# Tuning an antibody against an eL8-family protein

The target is a ribosomal protein eL8/eL30/eS12/Gadd45 domain-containing protein from Clostridia: MNNKDKVLSMLGFAQKAGKLVSGESAVKAVYKKGQIYLLILADDFGENRKKFWSHIAAEDNIPVIVVSSKKELGVAVGLSPRALLGITDKQMAIAIEKYMQ

The starting binder is an antibody Fv: VH: QVQLQESGPGLVKPSETLSLTCTVSGGFLSNALWSWIRQPPGKGLEWIGYISEDGSTDYNPSLKSRVTISVDTSKKQFSLKLSSVTAADTAVYYCARLAFVDTSIALDIWGQGTMVTVSS VL: QSALTQPASVSGSPGQSITISCTGTSSDIGNLPFVSWYQQHPGKAPKFMIYDVSNRPSGVSNRFSGSKSGNTASLTISGLQAEDEADYYCSSVRRFLEVAFGGGTKLTVL

Here is the predicted structure of the unmutated complex.
Amino acid sequence: MNNKDKVLSMLGFAQKAGKLVSGESAVKAVYKKGQIYLLILADDFGENRKKFWSHIAAEDNIPVIVVSSKKELGVAVGLSPRALLGITDKQMAIAIEKYMQ
Amino acid sequence: QVQLQESGPGLVKPSETLSLTCTVSGGFLSNALWSWIRQPPGKGLEWIGYISEDGSTDYNPSLKSRVTISVDTSKKQFSLKLSSVTAADTAVYYCARLAFVDTSIALDIWGQGTMVTVSS
Amino acid sequence: QSALTQPASVSGSPGQSITISCTGTSSDIGNLPFVSWYQQHPGKAPKFMIYDVSNRPSGVSNRFSGSKSGNTASLTISGLQAEDEADYYCSSVRRFLEVAFGGGTKLTVL
Repeated sequence: MNNKDKVLSMLGFAQKAGKLVSGESAVKAVYKKGQIYLLILADDFGENRKKFWSHIAAEDNIPVIVVSSKKELGVAVGLSPRALLGITDKQMAIAIEKYMQ
Repeated sequence: QVQLQESGPGLVKPSETLSLTCTVSGGFLSNALWSWIRQPPGKGLEWIGYISEDGSTDYNPSLKSRVTISVDTSKKQFSLKLSSVTAADTAVYYCARLAFVDTSIALDIWGQGTMVTVSS
Repeated sequence: QSALTQPASVSGSPGQSITISCTGTSSDIGNLPFVSWYQQHPGKAPKFMIYDVSNRPSGVSNRFSGSKSGNTASLTISGLQAEDEADYYCSSVRRFLEVAFGGGTKLTVL
């Protein structure tokens, strides 16, 4: 509950390590290659967009986490506001998912 | 198993540049922030900064103006340059790995350290 | 230099338990609990003892335990032994992945 900042730090690590893609176009491209292991959605992402990505990910058994805001996700990865992130390293995805569950 | 070893000159003259290299063996450079830490004699540990395999860096603000960390992926090495040194930069210099450990982030693997003395 | 405060020294007798404190801010320990502990014998590199406040890396004795309350992390060593005499450092990894260390605590086993 009080660990949003821990999740944001883990996402920042993934970005610095080159294992995070952000933005809908980039995530879609990498997703099609089968290289997304976890999706992160901002809580203030549009509800129809959250439903769309959650549906696609569920069909492919890719976990989805809804956390924080577009602004805070952007700050965590050193970018402008981001509604959608994808983790491209399986072990990092497992660690982040395990923490949120 | 991943091992880290520091190398470089043990003596550096004031106003010159301290230059150290850390060699990574038994693993990969990916998924880590390769870090430098120092410890003046009889004193505590001070974080200097780190670098990722693709060159992303971050530095201690108090040292940032004098620090450059670089990586050579083909040699599995990363290096520290600290410019304009004074006696205050005399310390043991450690390289270390910052990585995910379970669901945490920690400096989990350290080199043996190398003493660097700044003296005329 | 140090954002984390540790006592300069603690002491105990063989077989006793001791606790070393590490106090920071909410941004160091309270809200972001990437707290680790390191043991350093004279002339040696720091040894990774505790991560994520309370977890032990493989090979670390269960005599070493960690906890947190508010902005204070604690390392407890039970069944003190002579080889536990060393310097102990806490660290935290802050939100933007800056690393902070405590000033260190010298443990003497009497």

The site is mostly helical, with hydrophobic Met10, Phe13, Met92 and Ala95 alongside charged Asp5, Lys6, Lys16 and Lys98. Target residues have no prefix, while H: and L: mark the antibody's heavy and light chains, each numbered sequentially.

All structures and binding effects here are computed, not measured in a laboratory. Each design modifies the parent sequence, the best so far, and only improvements carry forward.

## H:Ser52Arg and H:Ile105Leu

Problem: Would these swaps make a stronger or weaker predicted binder?

Solution: Much weaker, it seems. In the parent sequence, H:Ser52 hydrogen-bonds to the Lys16 backbone and H:Ile105 rests against Met10 and Phe13. The variant cannot be placed reliably. A bulky cation beside Lys16 and altered branching against Met10 are both plausible causes.

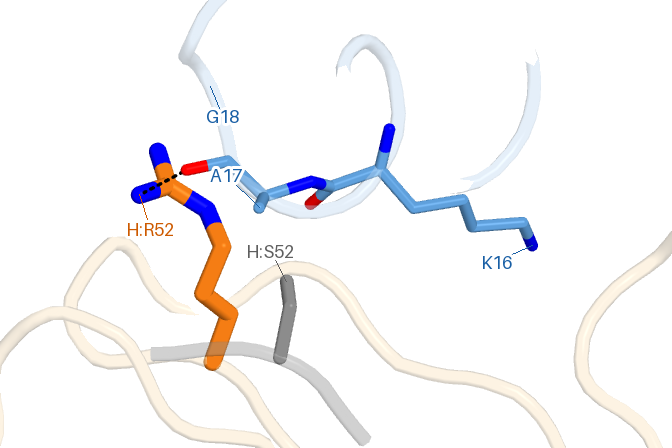
H:Ser52Arg near Lys16, Ala17 and Gly18, with the old side chain gray, the new orange and target residues blue. Dashes in these pictures mark polar contacts in a single prediction; a bond that most other predictions lack is treated as absent in the text.

## H:Asp58Gln and H:Ile105Gln

Problem: Assume both are introduced. Is binding predicted to drop?

Solution: Yes, steeply, and no trustworthy complex emerges. H:Asp58 only grazes Lys16, so suspicion falls on putting a polar amide where H:Ile105 meets hydrophobic Met10 and Phe13, though neither swap is isolated.

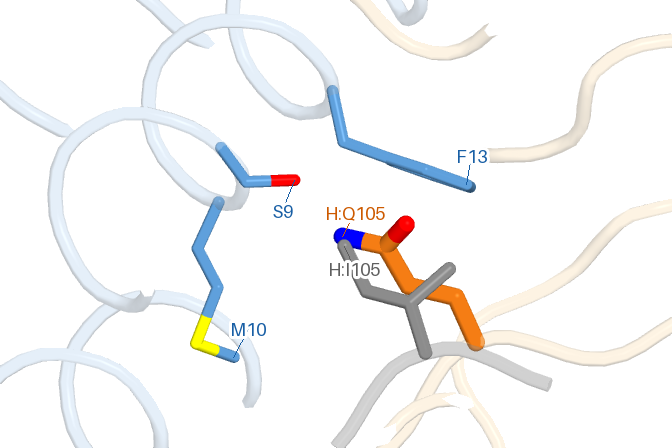
H:Ile105Gln beside Ser9, Met10 and Phe13.

## H:Thr103Phe

Problem: How does this design stack up against the parent sequence on predicted binding?

Solution: Far behind it. H:Thr103 nestles against Ala95, Lys98 and Tyr99. With phenylalanine the binding geometry becomes uncertain, suggesting that the space cannot hold a ring.

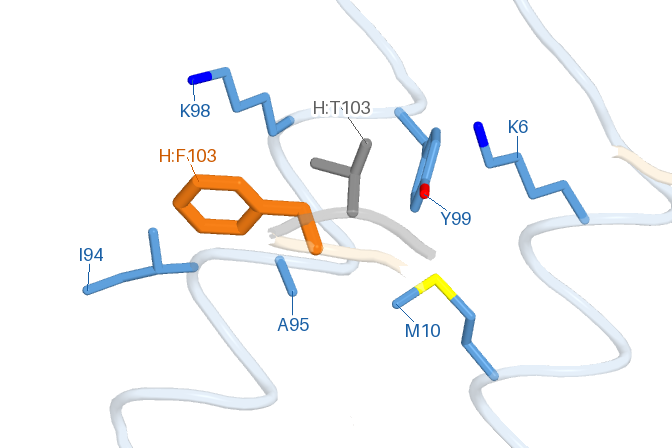
H:Thr103Phe among Ala95, Lys98 and Tyr99.

## H:Thr103Val and L:Phe34Ala

Problem: Summarise the predicted consequence for binding.

Solution: Greatly reduced binding, with no dependable placement. Valine keeps threonine's shape but lacks its hydroxyl, while alanine removes the ring covering Lys6 and Ser9. Either loss could be responsible.

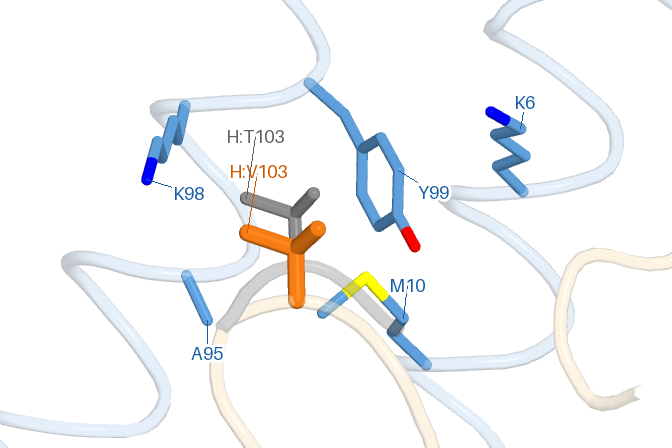
H:Thr103Val beside Ala95, Lys98 and Tyr99.

## L:Arg95Lys

Problem: Would dropping this swap from the panel mean missing a better binder?

Solution: Yes, it is predicted to bind better, and it joins the parent sequence. Lysine keeps arginine's salt bridge to Asp5 and backbone hydrogen bond to Ser9, while giving up contact with Leu8. The preserved charge suits Asp5, but these contacts do not explain the gain.

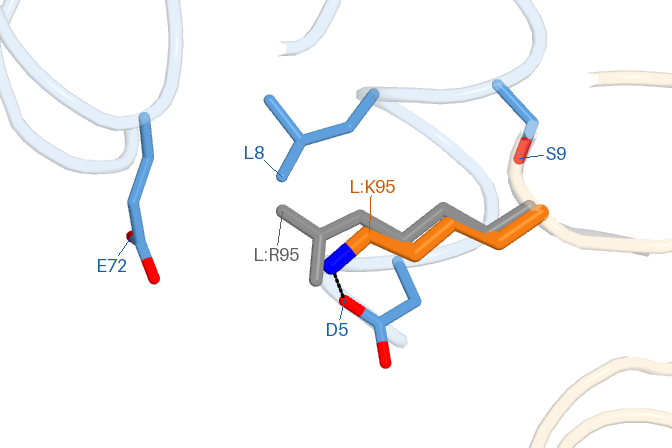
L:Arg95Lys near Asp5, Leu8 and Ser9.

## H:Phe100Ile

Problem: Is predicted binding gained or reduced?

Solution: Sharply reduced. The ring in heavy-chain CDR3 spans Met10, Phe13, Met92 and Ala95, whereas isoleucine no longer reaches Ala95. The smaller side chain probably underfills this hydrophobic patch, and a new backbone hydrogen bond from H:Thr103 to Tyr99 does not compensate.

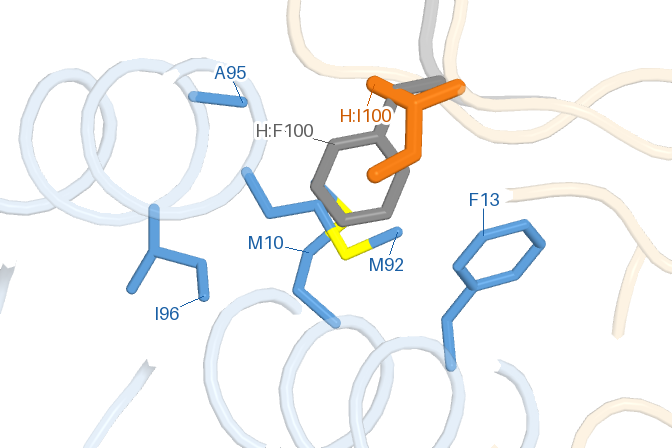
H:Phe100Ile against Met10, Phe13, Met92 and Ala95.

## H:Asn31Gly and L:Pro33Leu

Problem: Would this design be a stronger or weaker candidate?

Solution: Stronger, by prediction, and both swaps carry forward. Glycine gives up asparagine's hydrogen bond to Asp89 and close contact with Met92, but neighbouring H:Ser30 gains a hydrogen bond to Lys19. Leucine extends proline's Lys6 contact to Asp5. Either the loop adjustment or the wider packing may help.

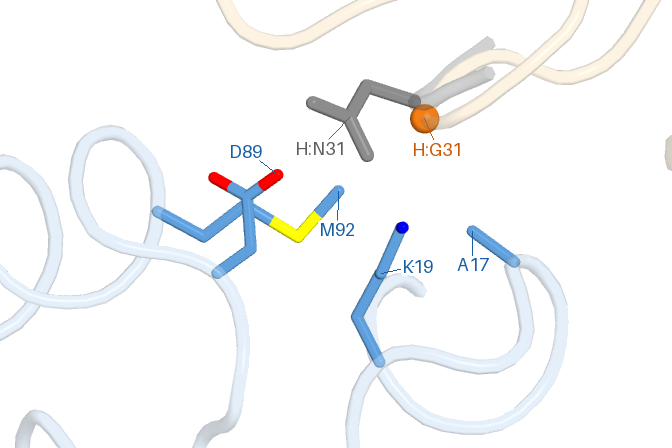
H:Asn31Gly near Lys19, Asp89 and Met92.

## H:Gly31Val and L:Leu33Glu

Problem: Suppose both are made. Is binding predicted to drop?

Solution: Yes, substantially. Valine reaches Met92, but H:Ser30 loses its bond to Lys19. Glutamate replaces leucine's packing with a negative charge beside Asp5, and the L:Lys95 salt bridge to Asp5 disappears. Repulsion is a likely contributor.

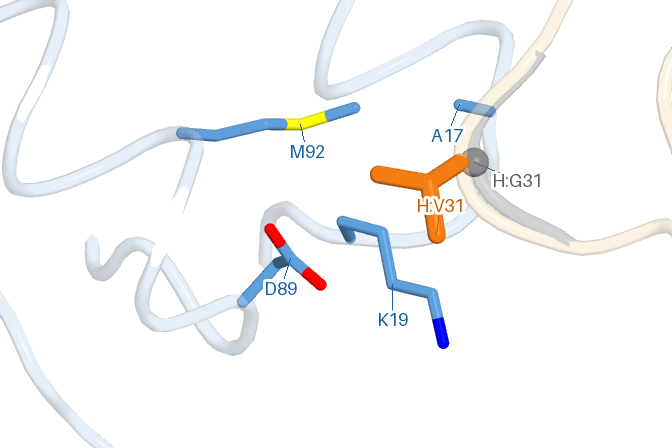
H:Gly31Val near Ala17, Lys19 and Met92.

## L:Phe34Tyr

Problem: How does predicted binding compare with the parent sequence?

Solution: Roughly level, so phenylalanine stays. Tyrosine still lies against Lys6 and adds a hydrogen bond to its backbone, but loses the Ser9 contact. Either aromatic ring appears to serve.

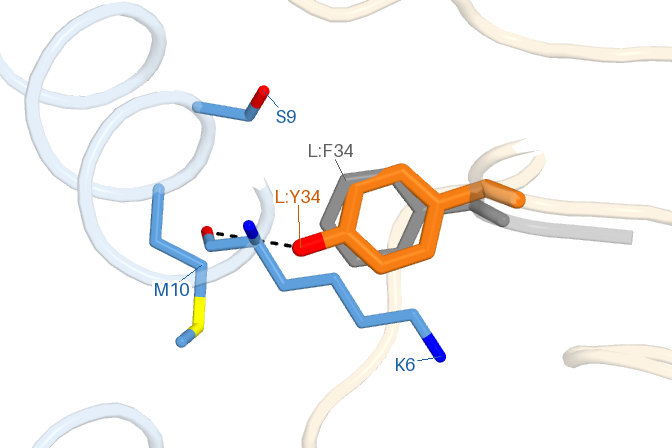
L:Phe34Tyr beside Lys6, Ser9 and Met10.

## H:Tyr50Arg and H:Asp102Leu

Problem: Summarise the expected effect on binding.

Solution: Much reduced binding. Tyrosine's packing against Lys16 gives way to a nearby positive charge. Leucine forfeits aspartate's salt bridge to Lys98 and merely brushes Ala95. Both swaps appear electrostatically unsuited to these lysines.

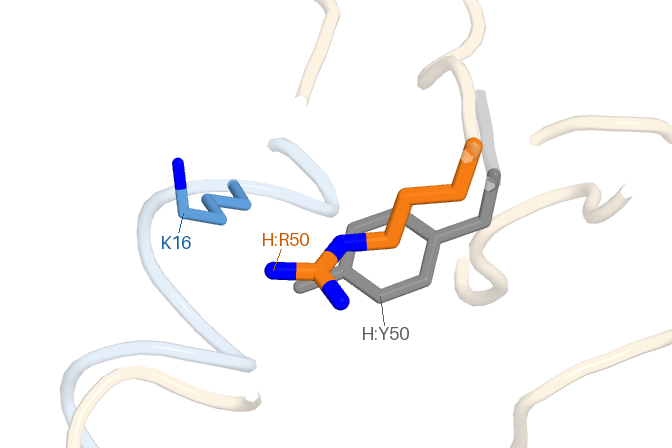
H:Tyr50Arg beside Lys16.

## H:Leu98Met and H:Ile105Leu

Problem: Would omitting this design mean missing a better binder?

Solution: No, predicted binding declines sharply. Methionine preserves H:Leu98's contact with Phe13, but H:Leu105 keeps Phe13 while losing Met10. H:Ser30 also releases Lys19. Isoleucine's branching may matter here, although its replacement always accompanies another swap.

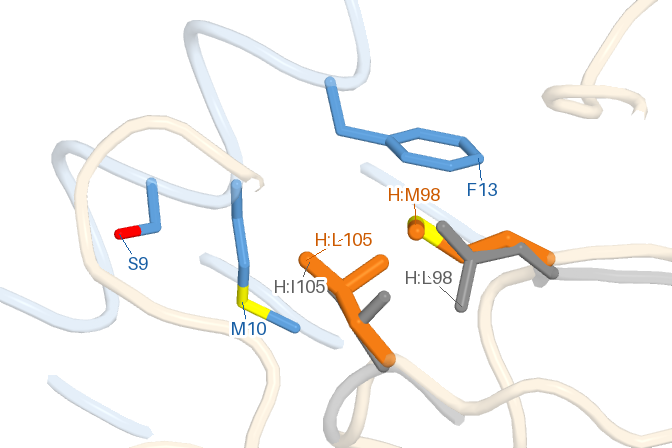
H:Ile105Leu and H:Leu98Met near Ser9, Met10 and Phe13.

## H:Ser56Asp and H:Asp58Leu

Problem: Is modelled binding gained or reduced?

Solution: Neither; it is essentially unchanged, and the parent sequence stands. H:Asp56 turns serine's glancing contact with Lys16 into a salt bridge, while H:Leu58 loses aspartate's faint contact with that lysine. Moving the negative charge may be an even trade.

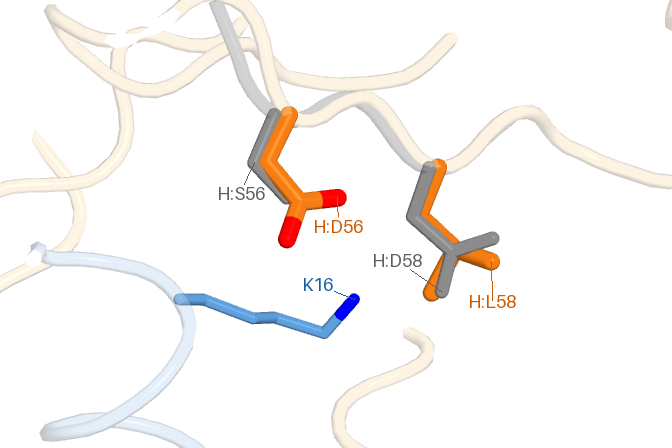
H:Ser56Asp and H:Asp58Leu around Lys16.

## H:Leu33Asn and H:Phe100Leu

Problem: Would these swaps give a stronger or weaker predicted binder?

Solution: Far weaker, it seems. Polar asparagine hardly reaches Phe13 and Lys16, which H:Leu33 covers. H:Leu100 retains Met10 and Met92 and picks up Gln91, but loses Phe13, Ala95 and Ile96. H:Leu98 also leaves Phe13, so uncovering that ring probably contributes.

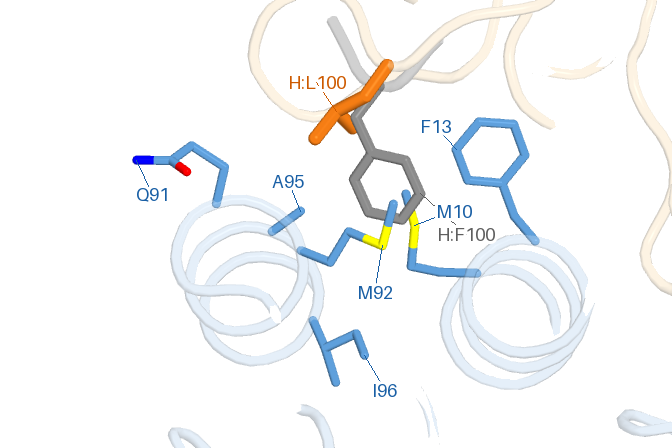
H:Phe100Leu among Met10, Phe13, Gln91 and Met92.

## H:Leu98Ile and H:Asp102Asn

Problem: With both in place, is binding predicted to drop?

Solution: Yes, it is predicted to drop. Isoleucine maintains the Phe13 contact, but neutral asparagine cannot reproduce aspartate's salt bridge and only skims Lys98 and Ala95. The missing charge is a plausible cause, though not an isolated one.

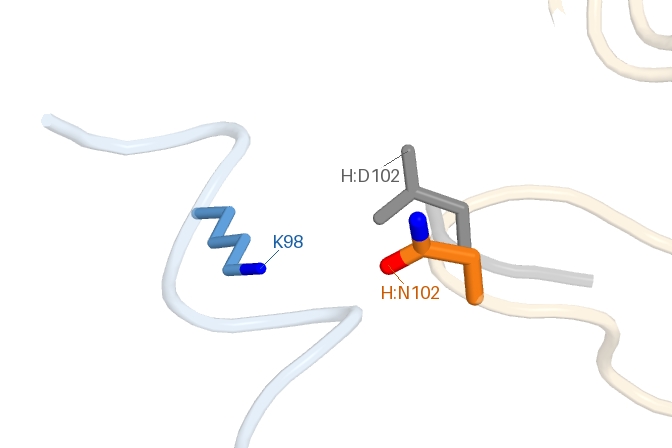
H:Asp102Asn beside Lys98.

## H:Asp102Ser and L:Phe34Leu

Problem: Where does predicted binding stand against the parent sequence?

Solution: Far behind it. Serine abandons the Lys98 salt bridge, and leucine makes only marginal contact where the ring covers Lys6 and Ser9. The hydrogen bonds from H:Ser30 and H:Ser52 also vanish, suggesting a wider shift in the interface.

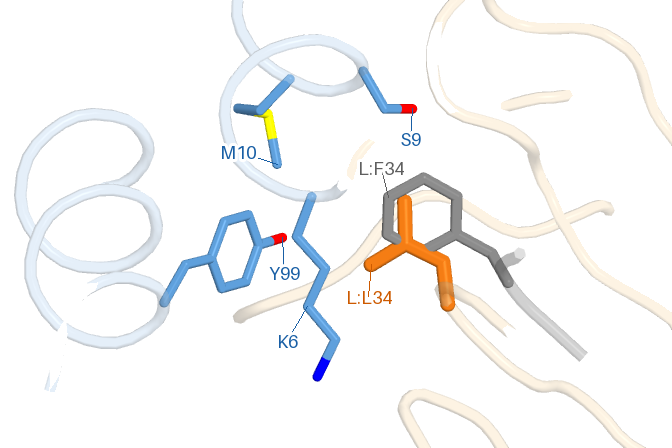
L:Phe34Leu near Lys6, Ser9 and Tyr99.

## H:Gly31Asn and L:Arg94Gly

Problem: Summarise the computed consequence for binding.

Solution: Practically unaltered binding, so neither swap is kept. Asparagine recovers Asp89 and Met92 as H:Ser30 loses Lys19, perhaps an even exchange. Glycine, like L:Arg94, scarcely meets Ser9. This hints that L:Pro33Leu drives the earlier gain, but the accompanying swap leaves that open.

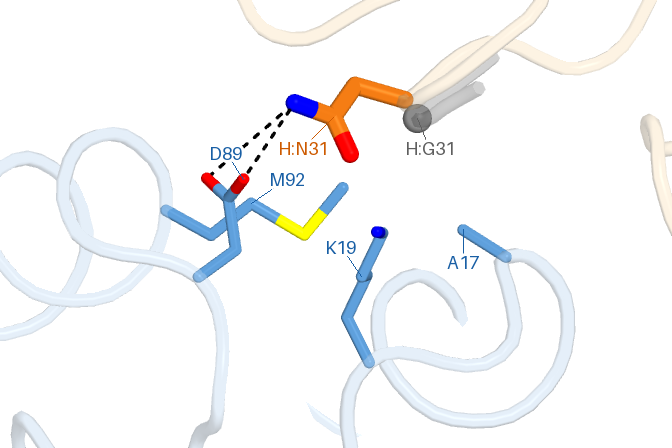
H:Gly31Asn near Lys19, Asp89 and Met92.

## H:Asp54Leu and L:Asp52Gln

Problem: Would leaving this design out mean missing a better binder?

Solution: Yes, predicted binding improves, and both swaps are kept. H:Leu54 remains peripheral, brushing Ala17 and Gly18 instead of Lys16 and Gly18. L:Gln52 trades a salt bridge with Lys6 for a hydrogen bond to Tyr99. H:Thr103 also bonds to Tyr99, H:Ser56 settles against Lys16, and L:Phe34 reaches Met10. A closer overall fit may explain the pair's gain.

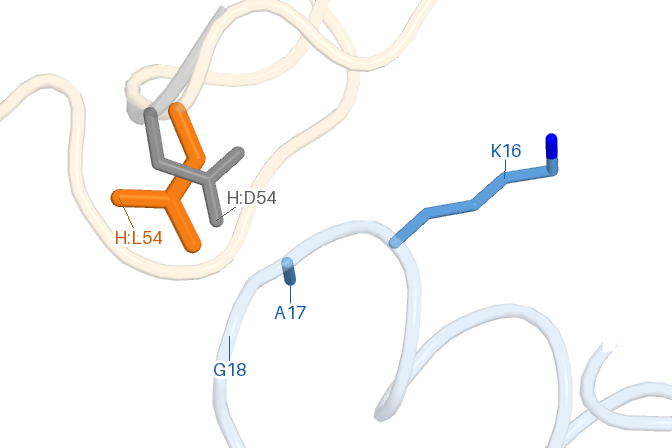
H:Asp54Leu near Lys16, Ala17 and Gly18.

## The resulting antibody

The best design combines H:Asn31Gly, H:Asp54Leu, L:Pro33Leu, L:Asp52Gln and L:Arg95Lys. Its interface is confidently modelled, and its predicted binding far exceeds that of the start.

Its sequence is: VH: QVQLQESGPGLVKPSETLSLTCTVSGGFLSGALWSWIRQPPGKGLEWIGYISELGSTDYNPSLKSRVTISVDTSKKQFSLKLSSVTAADTAVYYCARLAFVDTSIALDIWGQGTMVTVSS VL: QSALTQPASVSGSPGQSITISCTGTSSDIGNLLFVSWYQQHPGKAPKFMIYQVSNRPSGVSNRFSGSKSGNTASLTISGLQAEDEADYYCSSVRKFLEVAFGGGTKLTVL

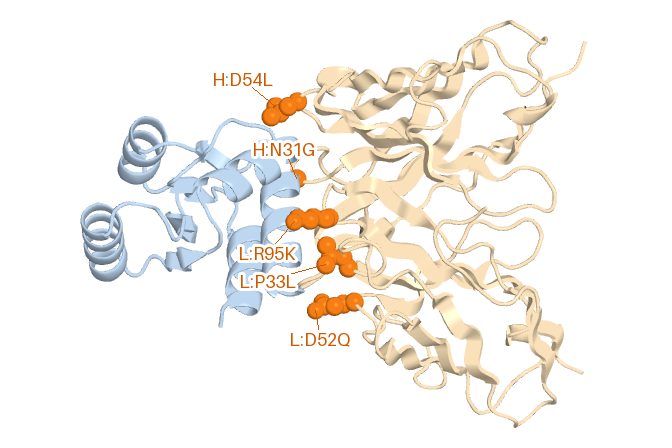
The final complex, with the target pale blue, the antibody pale orange and changed side chains as orange spheres.

## What this target wants

The predictions favor closely fitted hydrophobic cover over Met10, Phe13, Met92 and Ala95. The clearest evidence supports an aromatic ring at H:Phe100 and a compact neighbour at H:Thr103. Paired swaps also argue for retaining H:Ile105 and H:Leu33.

Around that core, they favor L:Lys95 opposite Asp5, an aromatic residue at L:34 against Lys6, and H:Tyr50 and H:Ser52 beside Lys16. Leucines at L:33 and H:54 and a glutamine at L:52 facing Tyr99 each belong to a favorable pair. H:Asp102 is worth retaining because every design replacing it fares worse, although those all carry another swap and its salt bridge is not among the final contacts.

The predictions disfavor acids beside Asp5, arginines beside Lys16, bulk at H:103, and smaller or polar side chains over the hydrophobic core. An added hydrogen bond or salt bridge does not by itself ensure better predicted binding.